# Designing a minibinder against a Big-1 domain-containing protein

Target, a Big-1 domain-containing protein from Pseudomonadota (possibly one domain of it): MAVNYAAALKTARMQAVADAIDAGSGPGTLEIATTGFASVLAILTLADPCGTVSGSVLTLDTTPAIEDSAANATGTAAVARIKDSNGNVIVNNLTVGTSATDIVLTSTSITTGQLVQVTSATFTHAT

Starting design, a 75-residue minibinder: GNIEDLRKELAGKVSKEALDKIQHYKGQEPKKANDPFFQLKVAIKAYEEGIITKEQFDKKEDVIIKKIEEEEKKQ

A model of the two together, with the target as the first chain:
Amino acid sequence: MAVNYAAALKTARMQAVADAIDAGSGPGTLEIATTGFASVLAILTLADPCGTVSGSVLTLDTTPAIEDSAANATGTAAVARIKDSNGNVIVNNLTVGTSATDIVLTSTSITTGQLVQVTSATFTHAT
Amino acid sequence: GNIEDLRKELAGKVSKEALDKIQHYKGQEPKKANDPFFQLKVAIKAYEEGIITKEQFDKKEDVIIKKIEEEEKKQ
Repeated sequence: MAVNYAAALKTARMQAVADAIDAGSGPGTLEIATTGFASVLAILTLADPCGTVSGSVLTLDTTPAIEDSAANATGTAAVARIKDSNGNVIVNNLTVGTSATDIVLTSTSITTGQLVQVTSATFTHAT
Repeated sequence: GNIEDLRKELAGKVSKEALDKIQHYKGQEPKKANDPFFQLKVAIKAYEEGIITKEQFDKKEDVIIKKIEEEEKKQ
């Protein structure tokens, strides 16, 4: 028999995640990198508030798309993380792909100077 | 107000052209991901933390300025 948390508690925990991302003055960021964060390819600006919580899911505000106007480096996007405005990592080890990942891109091949946009990002209560 | 506070925060960290464009920007209080104040703050922070070079910062700044100019033409 697995431990189950109350639905309202899961919502409150995800709201705490959203509030942590929004901490400080200014927006949080979504960093997209190669495997193991060996190279940070793009640093995308989040909205503030970064998103909304419904049920156990935090959905980032991607209307309009969150973006980096000019990618830092060339590489294959594999992982991502979210920092608050002070640079503290709030959410780590997000998966990146063209479908069925935490962060969905049109292509994982990123080239220096490229516009990088994310149009869908959702995070569900863990464990 | 809020624009003047942002102007002070950005002064000395962005080009005069960027500061002038931001000072005269007609947008609402920054909230959305495409807001040029937010995009400049993120770029400044990335440069200050050493994640990006000065050349990369200048490129991002130039793109942000051009986006503001394009929005002005639509109005």

The site combines strands and loops. Target strands contribute T29, T45 and I66–D68, while its loops supply S25–P27, D48, P64, S69–N72 and N86. The binder meets this largely polar surface with a loop at K31–N34, helix 3, a connecting loop and helix 4.

All structures and binding effects here come from computation rather than experiment. Changes always refer to binder residues.

## 1. N34D + D35N + F38W

This variant is a better predicted binder than the start. In helix 3, F38 lies against target P27, T45 and D48, whereas W38 covers G26 and P27, plausibly a good seat for a broad ring. In the loop, D34 keeps target P64 and adds E67, while position 35 makes no lasting contact. Binder K31 gains a salt bridge to target D48 and a hydrogen bond to the S25 backbone, as K41 loses its own bond there. No change can be credited alone, and all three carry forward.

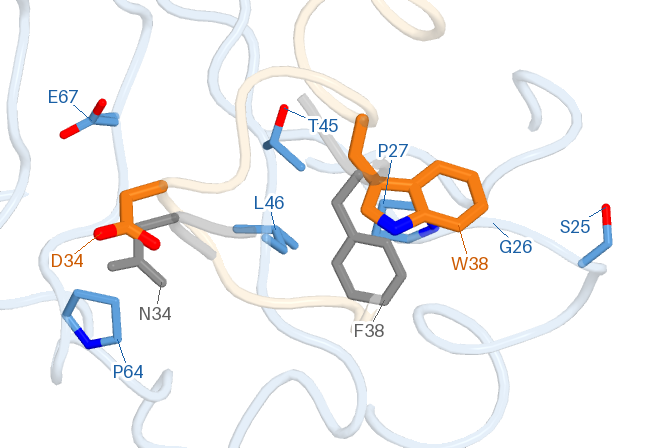
F38W and N34D near target G26, P27, P64 and E67, with old side chains gray, new ones orange and target residues blue. Dashes in these pictures mark polar contacts in a single prediction; some don't hold up in repeat predictions, and the text doesn't count them.

## 2. A33P

Proline is predicted to boost binding, and it is kept. In the binder loop, A33 touches only target I66, while P33 nestles against A47, P64, A65 and I66. Its compact ring probably fits this nonpolar patch and may also stiffen the loop.

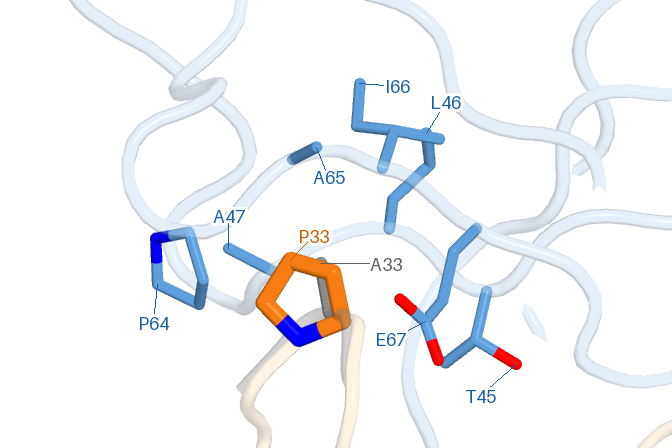
A33P beside target A47, P64, A65 and I66.

## 3. P33I + Q39N + A46P

The variant ranks lower than the best design so far. I33 touches target T45 and P64 but leaves the rest of proline's patch. In helix 3, Q39 has come to hydrogen-bond with target E67 and S69; the shorter N39 holds S69 and touches D68 but loses E67. P46 packs against target I43, though proline may strain the helix. Any of these could contribute.

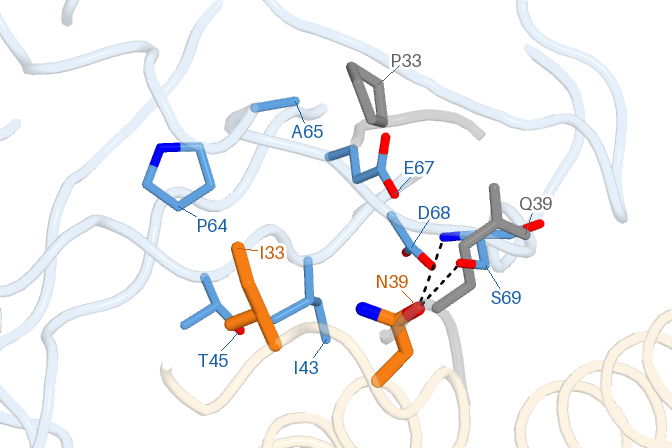
P33I and Q39N near target T45, P64, E67 and S69, with the old binder overlaid on the new pose.

## 4. A11K + I44A

Predicted binding is weaker. Neither loop position 11 nor helix 3 position 44 steadily touches the target, before or after. Binder K31 loses its hold on target S25–P27, but the contacts do not reveal why.

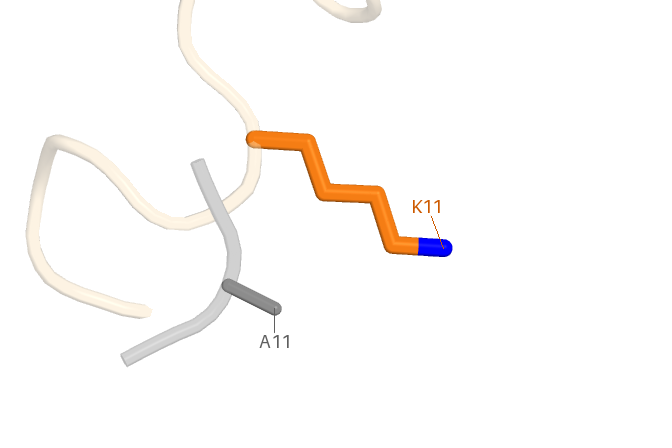
A11K, with the old binder overlaid on the new pose and no target residue close enough to draw.

## 5. K60S + K67Y

This is a much poorer predicted binder, with no reliable placement on the target. Both lysines belong to helix 4. K60 forms a salt bridge with target D68 and hydrogen bonds with N72 and the A70 backbone; K67 pairs with target E67 and bonds to S69. Serine and tyrosine remove the positive charges facing this acidic stretch, a likely cause.

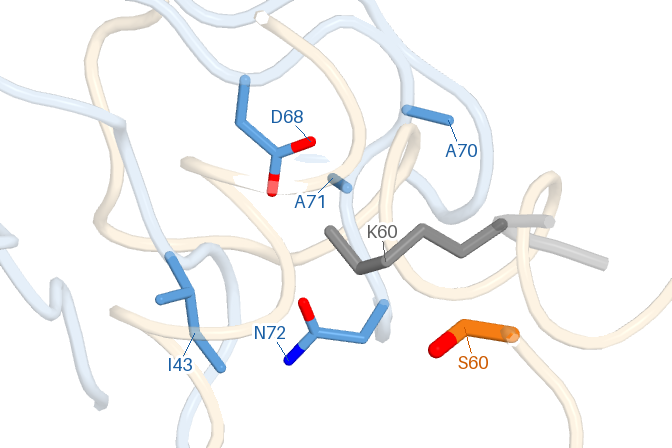
K60S near target D68, A70 and N72, overlaid on the earlier pose.

## 6. K60F + K67F

The variant ranks far lower, and its binding mode is uncertain. Phenylalanine offers bulk but neither salt bridges nor side-chain hydrogen bonds. Target E67 and D68 seem to need charged partners, although the two lysines' contributions cannot be separated.

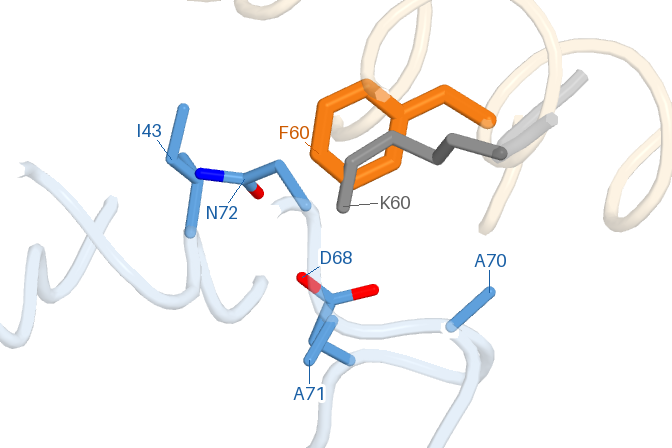
K60F near target D68, A70 and N72, overlaid on the earlier pose.

## 7. P33M + Q39R + I52L

These changes are predicted to diminish binding sharply, leaving no dependable structure of the complex. Methionine replaces the compact loop proline, and leucine reshapes the connecting-loop residue that rests on target N72. Arginine might seem suited to target E67, but could be too long to reproduce Q39's bonds.

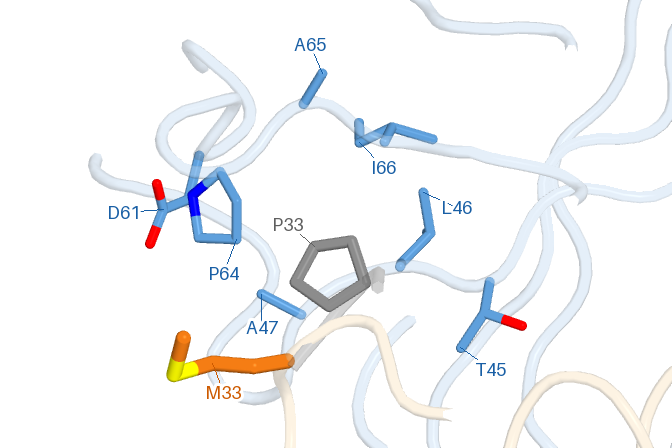
P33M near target A47, P64, A65 and I66, overlaid on the earlier pose.

## 8. Q39L

Predicted binding is far weaker. Leucine only grazes target T45, and glutamine's hydrogen bonds to E67 and S69 disappear. A new salt bridge between binder E49 and target K83 does not compensate. Because this change stands alone, it is good evidence that glutamine's polar tip matters here.

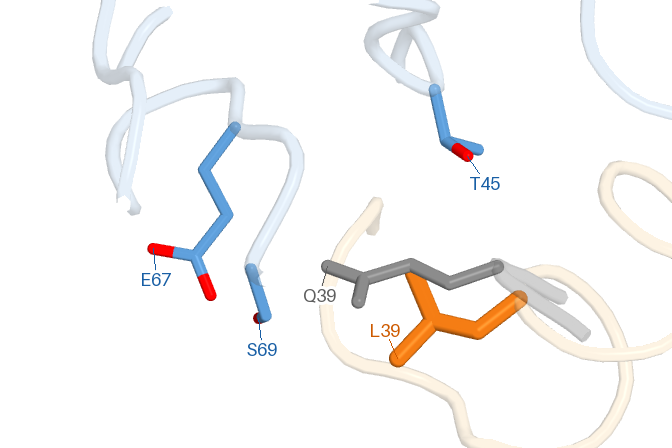
Q39L near target T45, E67 and S69.

## 9. K31Q + A46R + K67S

The result is a far poorer predicted binder that cannot be placed with confidence. Binder K31 and K67 lose the charges that pair with target D48 and E67, probably weakening widely separated anchors. Arginine also adds bulk where A46 just brushes target I43.

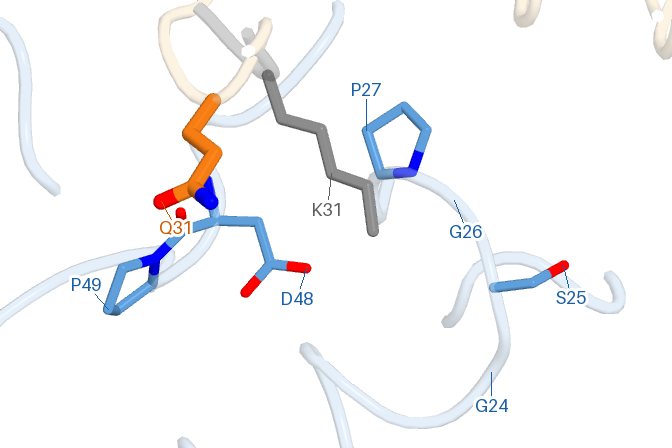
K31Q near target S25, G26, P27 and D48.

## 10. D34L + A46L + K67E

This combination ranks far lower, with no trustworthy arrangement of the chains. K67E puts a negative charge opposite target E67, likely turning attraction into repulsion. Leucines also replace D34 beside target P64 and the small A46 beside I43, so charge may not be the whole explanation.

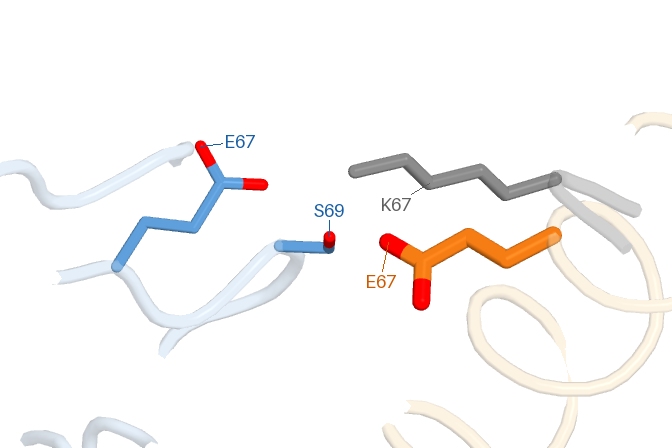
K67E near target E67 and S69, overlaid on the earlier pose.

## 11. P33I + Q39L + K60F

Predicted binding is much weaker, and the interface is unresolved. The variant gives up the loop proline and the polar groups serving target E67–S69. Q39L is costly alone, so this adds little evidence about the other two changes.

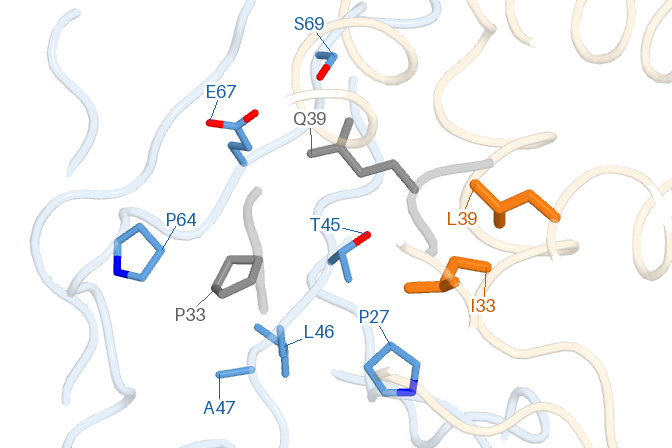
P33I and Q39L near target P64, E67 and S69, overlaid on the earlier pose.

## 12. P33I + W38M + A46S

The variant is a far poorer predicted binder, without a convincing fit. It removes the binder rings that rest on target P64–I66 and G26–P27, and makes position 46 polar beside target I43. Isoleucine and methionine remain hydrophobic, hinting that shape matters too.

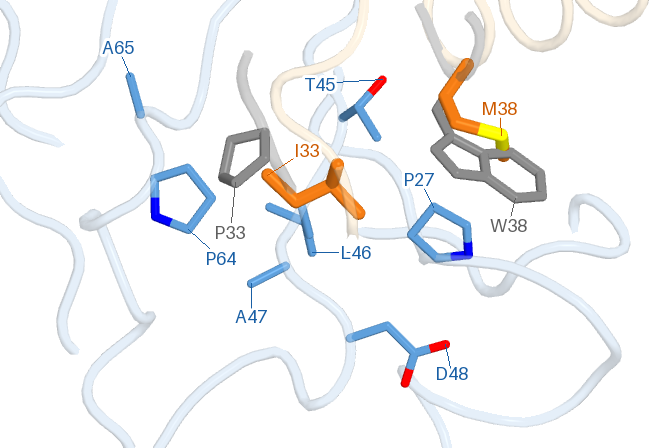
P33I and W38M near target P27, A47 and P64.

## 13. D34S + Q56E

The pair is predicted to diminish binding greatly, and no clear complex emerges. Serine shortens the loop residue touching target P64 and E67. In helix 4, Q56 hydrogen-bonds to the backbone of target N72. Glutamate cannot donate such a bond as the amide can, which may explain part of the loss.

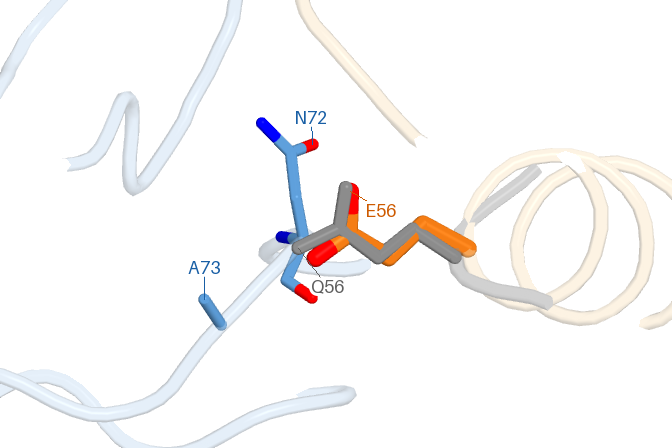
Q56E near target N72 and A73.

## 14. P33F + E49Q

This variant ranks far lower, its position on the target uncertain. In helix 3, E49 only skims target K83, N86 and G87, and glutamine removes its charge. Phenylalanine may be too large for proline's patch, though neither change is tested alone.

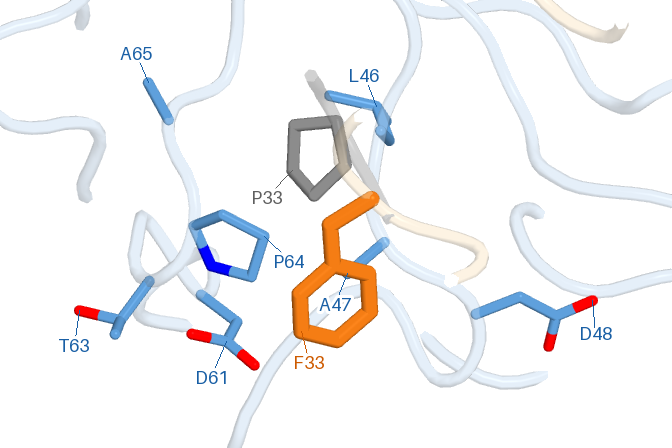
P33F near target A47, P64 and A65.

## 15. E29L + K41R + Y47K

Predicted binding is stronger, and all three changes stay. In helix 3, K41 has no lasting contact, whereas R41 hydrogen-bonds to target S25 and the S85 backbone. Arginine's broad, donor-rich tip plausibly suits these loops. Loop position 29 and helix position 47 make no steady contact before or after, but may contribute indirectly. The gain comes despite binder E49 approaching the like-charged target E31.

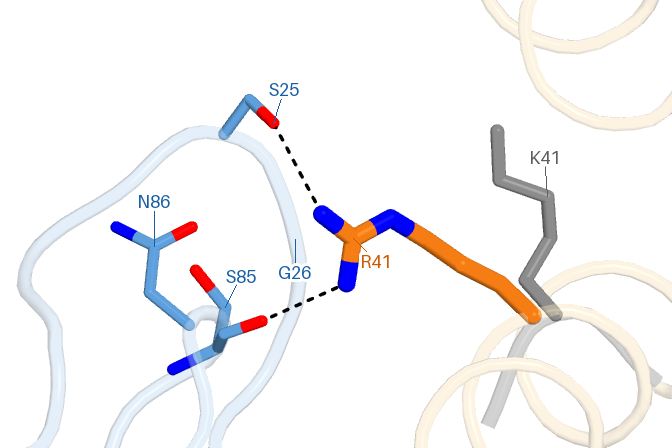
K41R near target S25 and S85.

## 16. I44A + K59I

The variant ranks higher, and both changes are kept. In helix 4, K59 has no steady partner, while I59 packs against target T112, perhaps suiting threonine's methyl group. Binder E49 no longer crowds target E31, though R41 loses its bond to S25. Position 44 still makes no lasting contact. Since I44A also appears in the lower-ranked variant 4, its own effect remains unclear.

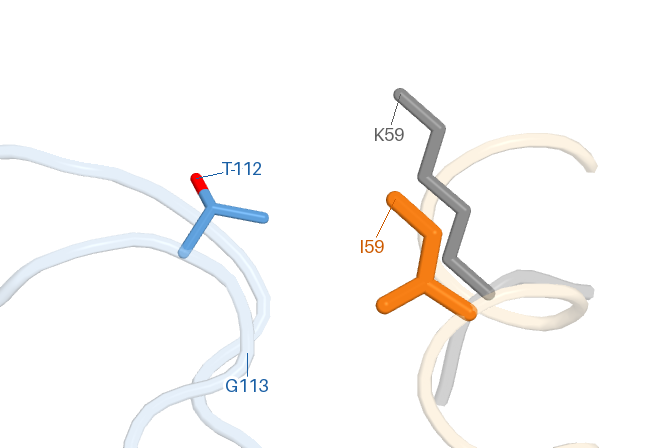
K59I near target T112 and G113.

## The final design

Best design overall: GNIEDLRKELAGKVSKEALDKIQHYKGQLPKKPDNPFWQLRVAAKAKEEGIITKEQFDIKEDVIIKKIEEEEKKQ

It carries E29L + A33P + N34D + D35N + F38W + K41R + I44A + Y47K + K59I. It is a far better predicted binder than the start, with a confidently modelled interface.

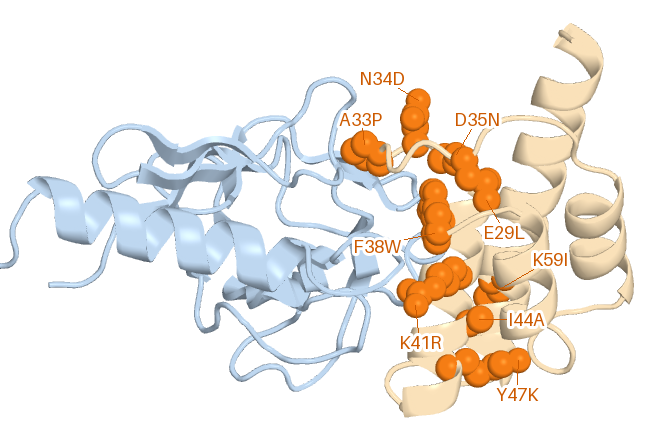
The final complex, with the target pale blue, the binder pale orange and side chains that differ from the start as orange spheres.

## What this target wants

The predictions favor positive charges at binder positions 31, 60 and 67, facing target D48, D68 and E67. They also favor hydrogen-bonding side chains: Q39 for target E67 and S69, R41 for the S85 backbone, and Q56 for the N72 backbone.

Around these polar contacts, the favored packing puts a compact proline at binder position 33 against target L46, A47 and P64–I66, and tryptophan at 38 over G26 and P27. Binder V42 covers target T29, I43 and T45, while I59 extends the interface to T112.

The predictions argue against removing the lysine charges, placing acids at binder positions 56 or 67, or trading P33 for bulkier hydrophobic residues, although these lessons come from combined changes. The clearest single-change evidence favors proline over alanine at 33, and glutamine over leucine at 39.